Client: The target is an HPt domain-containing protein from Rhodocyclales, possibly one domain of it.
Target sequence: MLDQPMLWWQAVGLFVEHFADWELAWRESAGDHAQEQKKVHALRSAAANVGATALVEAAAALEDQLLKCQAGQATSVQESLRQDLRASFRQTWLSAEEALKVSKPDPEGRV
Starting binder, 77 residues: NNRLEAAIEALEFLAKVLKRLLRRWRRSGSPEDKANFESFFERFDRNFREEYSYVSEDGGPSLFTFFARVLYLLLAA

Computed backbone of the complex, before any changes:
């Protein structure tokens, strides 16, 4: 009867579990554009599969800049793109928590 | 081949999700768990075709097409 919220809840929950350490791993990759591009692409693809549209957009913008650097069309990545991605990732986390609270079958599970 | 390596990392997440959904379905046997697996697989198939349609032209490896067929067959079982 309430099937669609359960699907999204499961997908969002698995996304949050899988990417719990992603921000740290991403920061560690920032000195190597190729490694950073791999991390950002993985997040972009996963976000597309869970329907996190704002996160897809922020990750795509940064990935595009990283590809331009690798092709010699830019010398560095704008730091605002990294700040935007970090903010979008954290906002997605907050949205996931709100969605999980609304979709929970038992609100007494708070403790 | 940086893009291929990045695609492989995305497949690791997808495989983890599909494996958990498949385990839930096998344990419960419920129509809801079957529908969840099928819905996620359909989303994956659509996104994969849109994301890589231009890369999977002539001469490319068929690994992604093979994975899509294998995942589809798992749905039928």
């Amino acid at each position: 009867m309430l099937d669609q919220p359960m699907l999204w809840w499961q997908a969002v929950g698995l996304f949050v579990e899988h990417f719990a350490d992603w921000e740290l791993a991403w920061r560690e990759s920032a000195g190597d554009h190729a490694q950073e591009q791999k991390k950002v692409h993985a997040l972009r693809s996963a976000a597309a599969n869970v329907g996190a549209t704002a996160l897809v957009e922020a990750a795509a913008a940064l990935e595009d800049q990283l590809l331009k650097c690798q092709a010699g069309q830019a010398t560095s990545v704008q730091e605002s793109l990294r700040q935007d991605l970090r903010a979008s990732f954290r906002q997605t986390w907050l949205s996931a928590e709100e969605a999980l609270k609304v979709s929970k079958p038992d609100p007494e599970g708070r403790v | 081949n940086n893009r291929l390596e990045a695609a492989i990392e995305a497949l690791e997440f997808l495989a983890k999700v599909l494996k958990r959904l498949l385990r839930r379905w096998r344990r419960s046997g419920s129509p809801e768990d079957k529908a969840n697996f099928e819905s996620f697989f359909e989303r994956f198939d659509r996104n994969f075709r849109e994301e890589y349609s231009y890369v999977s032209e002539d001469g490319g490896p068929s690994l992604f097409t093979f994975f899509a067929r294998v995942l589809y067959l798992l749905l039928a079982a």
Every structure here, and every verdict on binding, is computed rather than measured.
First, F40W, in the binder's helix 2. The starting design has no confident predicted pose, so I can't say what Phe40 touches. My supervisor wants this checked: is the F40W version a better binder than the current lead?

Consultant: No, the two are predicted to be on par, so the starting design remains the lead. Trp40 is modelled against the target's Pro5, Trp8 and Ala11, a reasonable nonpolar setting for a large aromatic ring. Why that brings no predicted gain, the contacts don't show.

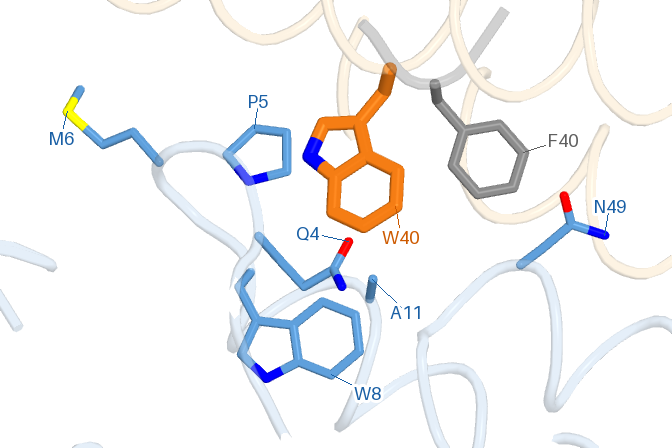
Close-up of F40W, with the old side chain in gray, the new one in orange and the target's Gln4, Pro5, Met6, Trp8, Ala11 and Asn49 in blue. Throughout, dashed lines are the polar contacts of just the one model drawn; the text goes by what most predictions agree on, which may be fewer bonds.

Client: Next, R20H, in helix 1. Arg20's contacts can't be read either, for the same reason. If R20H were made, would binding to the target suffer?

Consultant: No, binding is predicted to improve, and by a large margin. R20H is carried forward as the current lead. His20 hydrogen-bonds to the target's Gln10 and lies against Gln10 and Leu14. A likely reason is that histidine is both polar and aromatic, so it can serve a polar neighbor and a greasy one together.

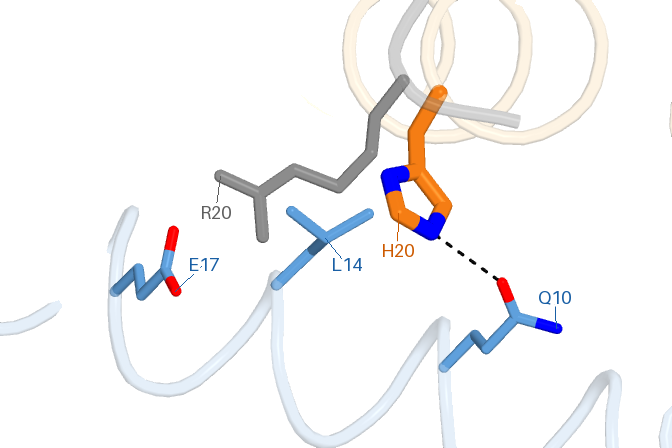
Close-up of R20H with the target's Gln10, Leu14 and Glu17.

Client: On that lead, E32R. Glu32 sits in helix 2 and only grazes the target's Met6. Would the E32R variant hurt the binder's grip?

Consultant: Yes, it is predicted to weaken binding greatly, and the R20H design stays the lead. The model no longer settles on a trustworthy pose, so Arg32's contacts are unknown. The substitution reverses a charge, but Glu32's slight contact doesn't explain so large a loss.

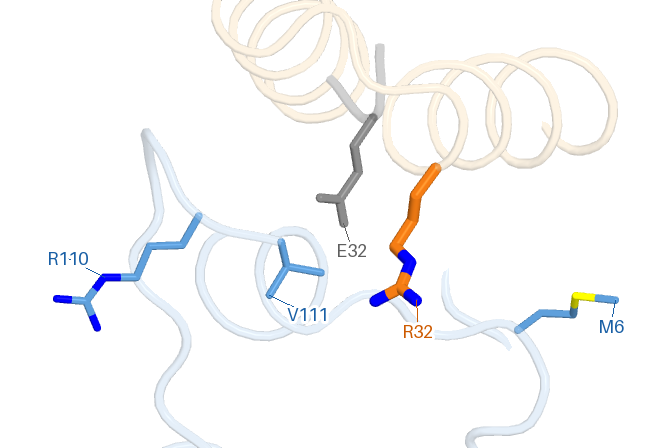
Close-up of E32R with the target's Met6, Arg110 and Val111.

Client: Then S30T, in the loop between the helices. Ser30 has no lasting contact with the target. Is the S30T version a better binder than the current lead?

Consultant: No, it is predicted to be a much poorer one, and the lead is unchanged. There is no reliable pose in which to place Thr30. The two side chains are chemically similar, and nothing in the contacts accounts for the drop.

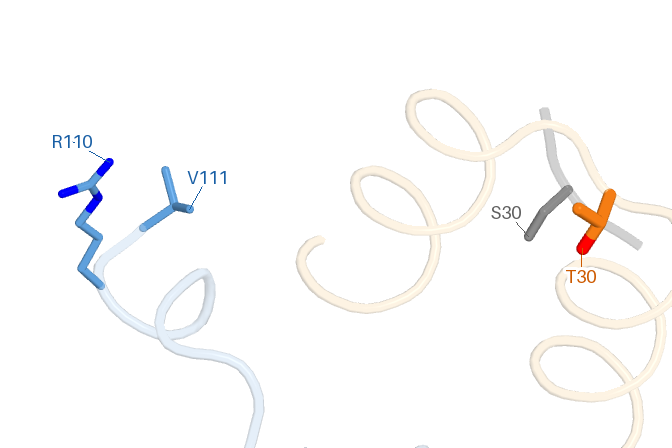
Close-up of S30T with the target's Arg110 and Val111.

Client: E42Y, in helix 2. Glu42 also lacks a steady partner on the target. If it became tyrosine, would binding suffer?

Consultant: Yes, heavily, by prediction, so Glu42 is kept. Tyr42 finds no steady partner either; the changes lie elsewhere. Three hydrogen bonds to the target disappear: Arg43 to Asn49, Glu51 to His41 and Tyr54 to Gln37. In exchange, Glu5 packs against Lys38, Glu51 forms a salt bridge with Arg44, and Tyr52 hydrogen-bonds to His41. The lost polar contacts may matter more than the new ones.

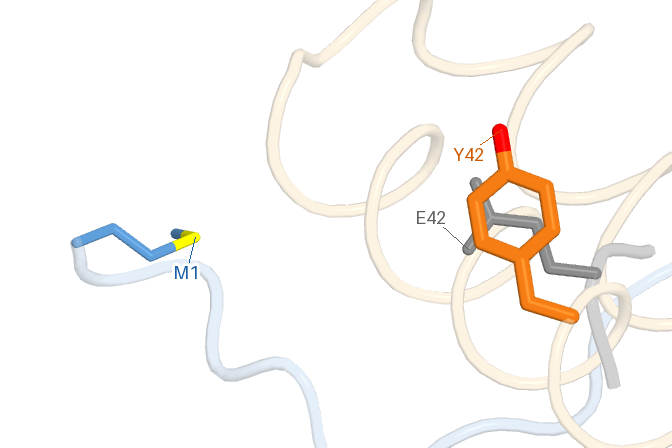
Close-up of E42Y with the target's Met1.

Client: Back to position 32, this time E32L. Glu32 still has only its light touch on Met6. Would the E32L variant hurt the binder's grip?

Consultant: Yes, it is predicted to weaken binding greatly, and the lead holds. Leu32 has no steady contact, even with Met6. Elsewhere the binder loses Asn2's packing on Ala34, His20's hydrogen bond to Gln10 and Phe40's packing on Leu7. It gains Phe40 against Asn49, a salt bridge from Glu51 to Arg44 and a hydrogen bond from Tyr52 to His41. The lost His20 contact may contribute to the drop.

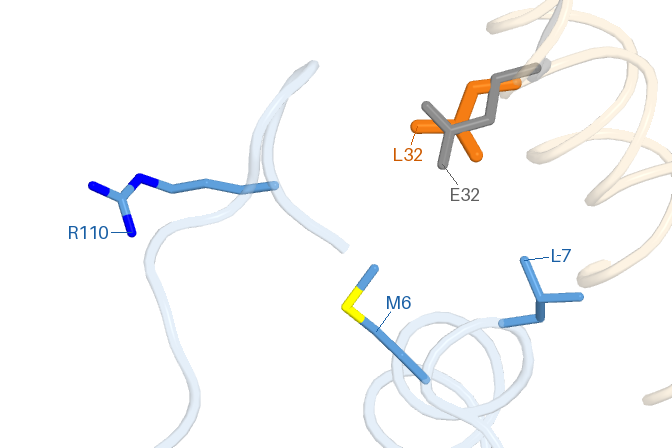
Close-up of E32L with the target's Met6, Leu7 and Arg110.

Client: R24I, in helix 1, where Arg24 packs against the target's Gln10. Is the R24I version a better binder than the current lead?

Consultant: No, a far poorer one by prediction, so Arg24 stays. Ile24 makes only marginal contact with Leu7, and Lys16 no longer packs on Leu14. Isoleucine is shorter and uncharged, which probably suits a place beside polar Gln10 less well.

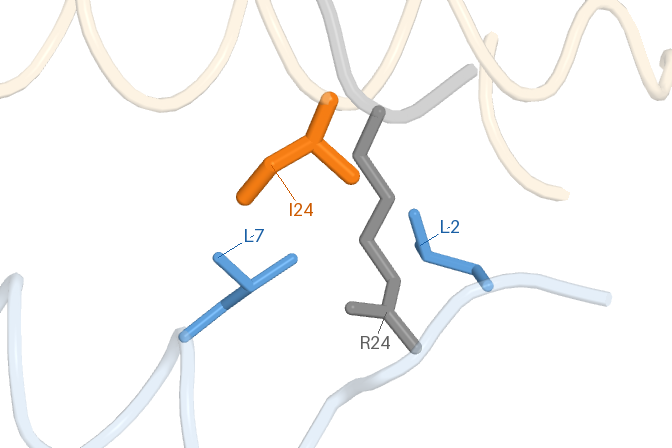
Close-up of R24I, the old binder laid onto the new pose, with the target's Leu2 and Leu7.

Client: What about a larger, partly polar replacement there, R24Y? Arg24's packing on Gln10 is again what is at stake. If R24Y were made, would binding suffer?

Consultant: Yes, the predicted loss is again large, and the lead keeps its arginine. No dependable pose emerges, so Tyr24's contacts can't be given. Tyrosine offers size and a hydroxyl but, like isoleucine, no positive charge; that shared lack may be the reason.

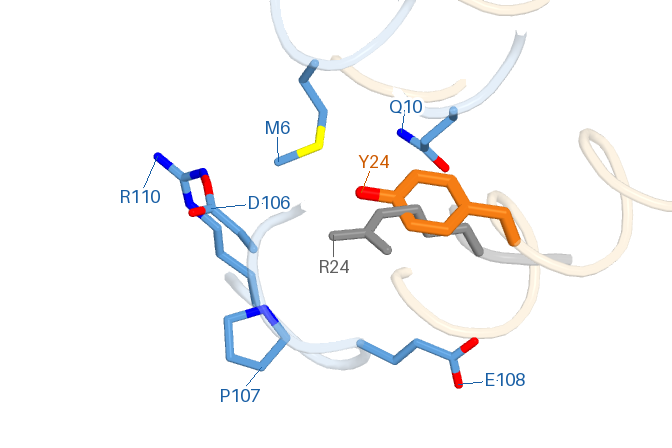
Close-up of R24Y, the variant laid onto the earlier design's pose, with the target's Met6, Gln10, Asp106, Pro107, Glu108 and Arg110.

Client: A10T, also in helix 1. Ala10 lightly touches the target's His41, Ala42 and Ser45. Would the A10T variant hurt the binder's grip?

Consultant: Yes, badly, according to the prediction, and Ala10 is retained. The pose is too uncertain to place Thr10. Threonine is bulkier than alanine, so crowding against those three residues is a plausible cause.

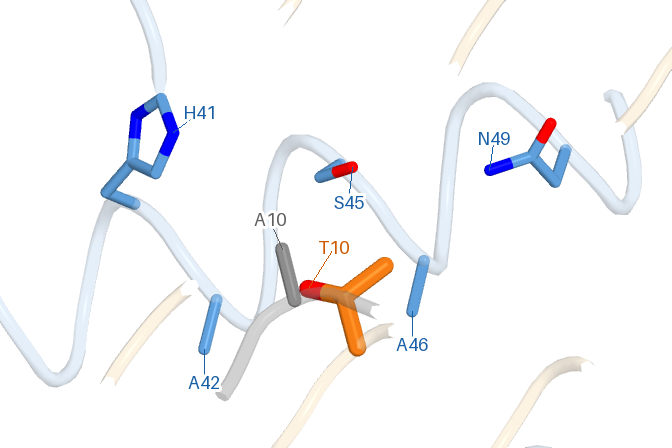
Close-up of A10T with the target's His41, Ala42, Ser45, Ala46 and Asn49.

Client: R27Y, near the end of helix 1. Arg27 has no steady contact with the target. Is the R27Y version a better binder than the current lead?

Consultant: No, it is predicted to be much poorer, and the lead stands. Tyr27 can't be placed with confidence. A positive charge is lost, but with no contact to point to, the cause remains open.

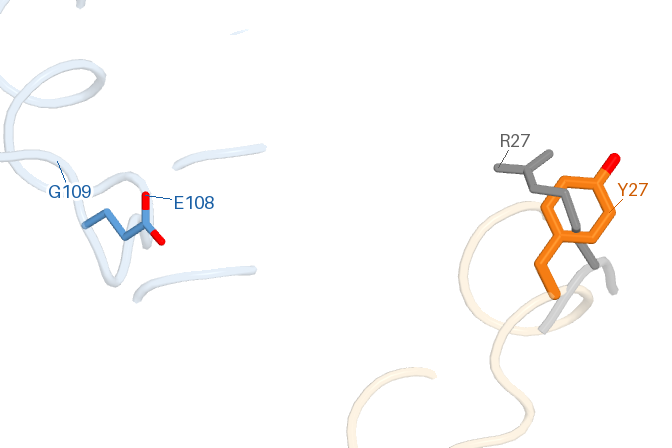
Close-up of R27Y with the target's Glu108 and Gly109.

Client: F13T, in the middle of helix 1. Phe13 packs against the target's Leu14, Phe15, His18, Phe19, Ala46 and Val50. If F13T were made, would binding suffer?

Consultant: Yes, severely, by prediction, so Phe13 remains. The variant has no credible pose. Threonine is smaller and more polar, and probably can't fill a largely nonpolar site that a phenylalanine ring occupies.

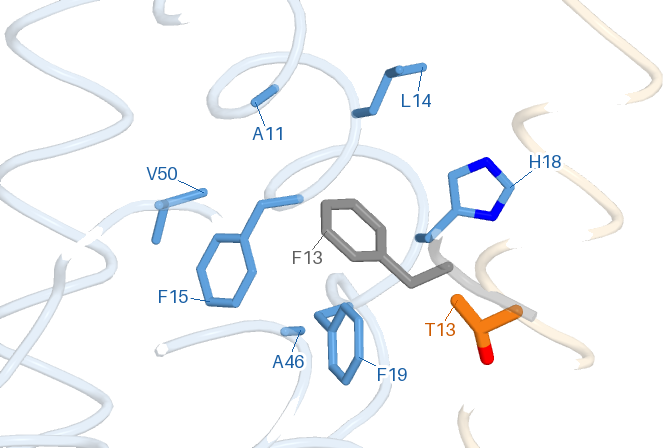
Close-up of F13T with the target's Ala11, Leu14, Phe15, His18, Phe19, Ala46 and Val50.

Client: E51M, in helix 2. Glu51 hydrogen-bonds to the target's His41 and packs against it. Would the E51M variant hurt the binder's grip?

Consultant: Yes, it is predicted to weaken binding greatly, and the lead is unchanged. Met51 has no confidently modelled position. Methionine is of similar length but uncharged and a poor hydrogen-bonding partner, so the link to His41 is probably what is missed.

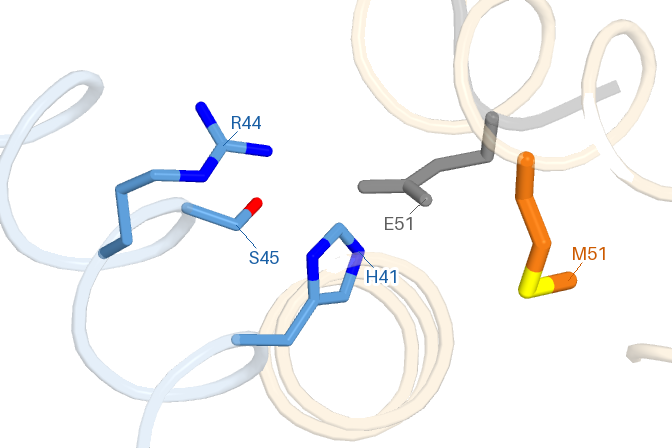
Close-up of E51M, the variant laid onto the earlier design's pose, with the target's His41, Arg44 and Ser45.

Client: R43A, in the same helix. Arg43 packs on the target's Met1, Leu2 and Asn49, and hydrogen-bonds to Asn49. Is the R43A version a better binder than the current lead?

Consultant: No, by prediction it is a far poorer binder, and Arg43 is kept. No firm pose is found. Alanine's side chain is a single methyl group, too small to cover the same neighbors and unable to hydrogen-bond, which is a likely reason.

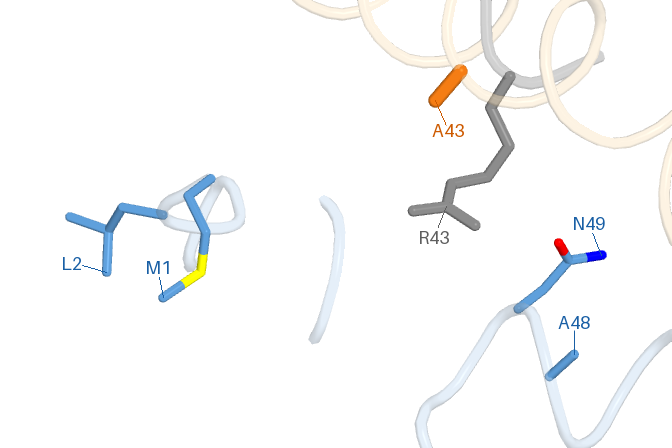
Close-up of R43A with the target's Met1, Leu2, Ala48 and Asn49.

Client: Position 10 again, with A10Q. Ala10 still rests lightly near His41, Ala42 and Ser45. If A10Q were made, would binding suffer?

Consultant: Yes, and the predicted loss is large, so the lead keeps its alanine. Gln10 of the binder has no reliable placement. Like threonine, glutamine is bulkier and more polar than alanine, which again fits the idea of a tight spot.

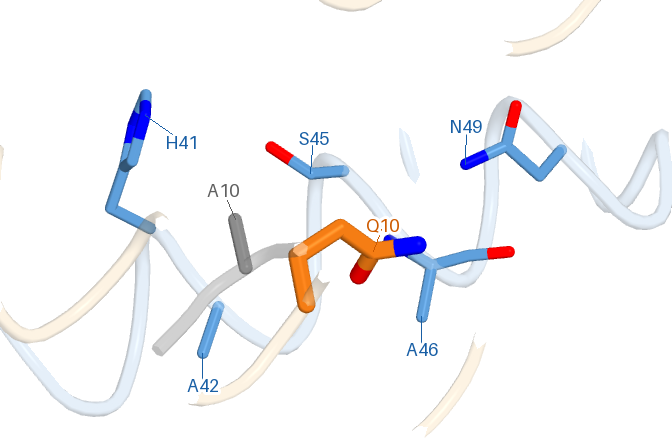
Close-up of A10Q with the target's His41, Ala42, Ser45, Ala46 and Asn49.

Client: And E51D, which keeps the charge? Glu51 has its hydrogen bond to His41 and its packing there. Would the E51D variant hurt the binder's grip?

Consultant: Yes, binding is predicted to weaken, plainly though not drastically, and Glu51 stays in the lead. Asp51 pairs with the target's Arg44, hydrogen-bonds to and packs on Ser45, and reaches His41 only through its backbone. The whole pose shifts: Asn2 leaves Ala34 and Ala6 leaves Lys38 and His41, while Arg24 and Asn36 pack on Leu7 and Phe44 on Asn49. Aspartate's shorter side chain may be why the original arrangement isn't kept.

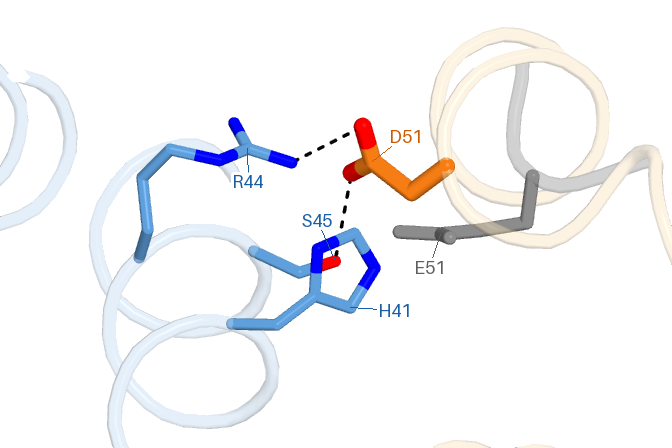
Close-up of E51D with the target's His41, Arg44 and Ser45.

Client: E9M, in helix 1. Glu9 forms a salt bridge with the target's Lys39. Is the E9M version a better binder than the current lead?

Consultant: Yes, it is predicted to be the better binder, by a clear margin. The current lead now carries R20H/E9M. Met9 packs against both Lys38 and Lys39; elsewhere, Asn36 packs on Leu7 and Arg43 hydrogen-bonds to the backbone of Met1. Methionine's long nonpolar side chain can lie along the carbon chains of the lysines, which may outweigh the lost salt bridge.

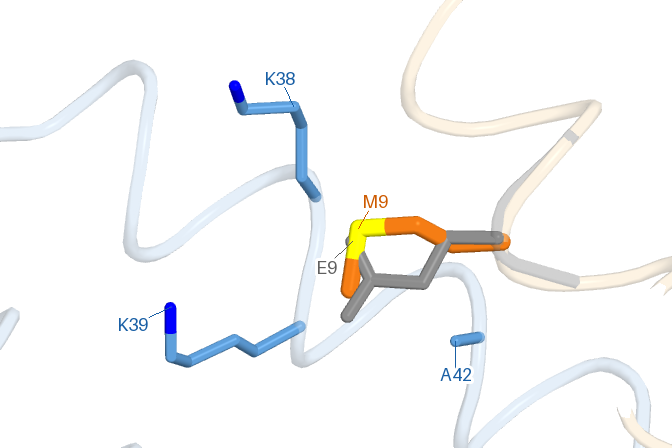
Close-up of E9M with the target's Lys38, Lys39 and Ala42.

Client: With Met9 in place, E32R once more. Glu32 still barely reaches Met6. If the substitution were made on this lead, would binding suffer?

Consultant: No, it is predicted to hold steady, and with no gain the lead stays as it is. Arg32 hydrogen-bonds to the backbone of the target's Asp106 and Pro107 and packs on Pro107. Asn2 gains a hydrogen bond to Gln70, while Asn36 loses Leu7. Those gains and losses may roughly cancel. The same substitution looked far worse before E9M, so its effect depends on the rest of the binder.

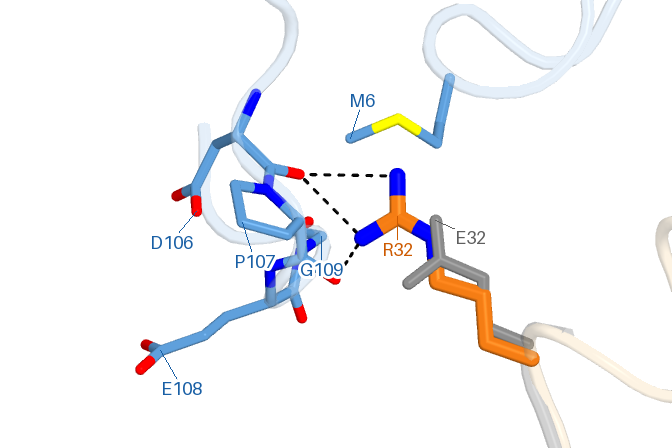
Close-up of E32R in the design carrying Met9, with the target's Met6, Asp106, Pro107, Glu108 and Gly109.

Client: Which design is the overall best, then?

Consultant: The R20H/E9M design, predicted to bind far better than the starting one, and with a confident modelled interface.
Final binder: NNRLEAAIMALEFLAKVLKHLLRRWRRSGSPEDKANFESFFERFDRNFREEYSYVSEDGGPSLFTFFARVLYLLLAA

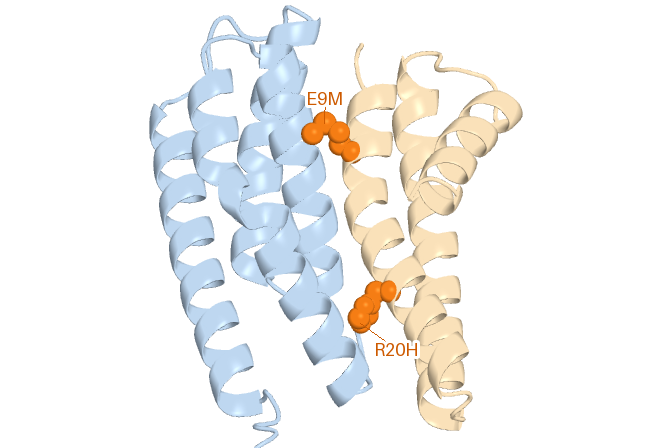
The whole final complex, target in pale blue and binder in pale orange, with the side chains that differ from the start shown as orange spheres.

Client: What does this target want from a binder?

Consultant: The predictions favor a greasy anchor on helix 1, ringed by side chains that meet the target's polar groups. Phe13 is that anchor: keep it large and nonpolar, as threonine fares far worse. Position 10 favors a small residue, since threonine and glutamine both cost a great deal. Position 20 favors histidine over arginine, beside Gln10 and Leu14, and position 9 favors methionine over glutamate, along Lys38 and Lys39.

Charge still has its places. Arginine is favored at 24, where isoleucine and tyrosine both fail to replace it, and at 43, where alanine gives up contacts with Met1, Leu2 and Asn49. Position 51 favors glutamate for His41: methionine lacks the charge, aspartate the length, and both are predicted to be worse.

Other positions carry more doubt. Phe40 packs on Leu2 and Leu7 in the final design, but tryptophan was on par when tried in the starting one. At 32, leucine looks poor, while arginine is costly in one background and neutral in another. Positions 27, 30 and 42 lack steady contacts, yet the one substitution tried at each is predicted to be very damaging, for reasons the contacts don't reveal. So avoid bulk at 10, a small polar residue at 13 and the loss of charge at 24, 43 or 51, and don't assume that a position without contacts is free to change.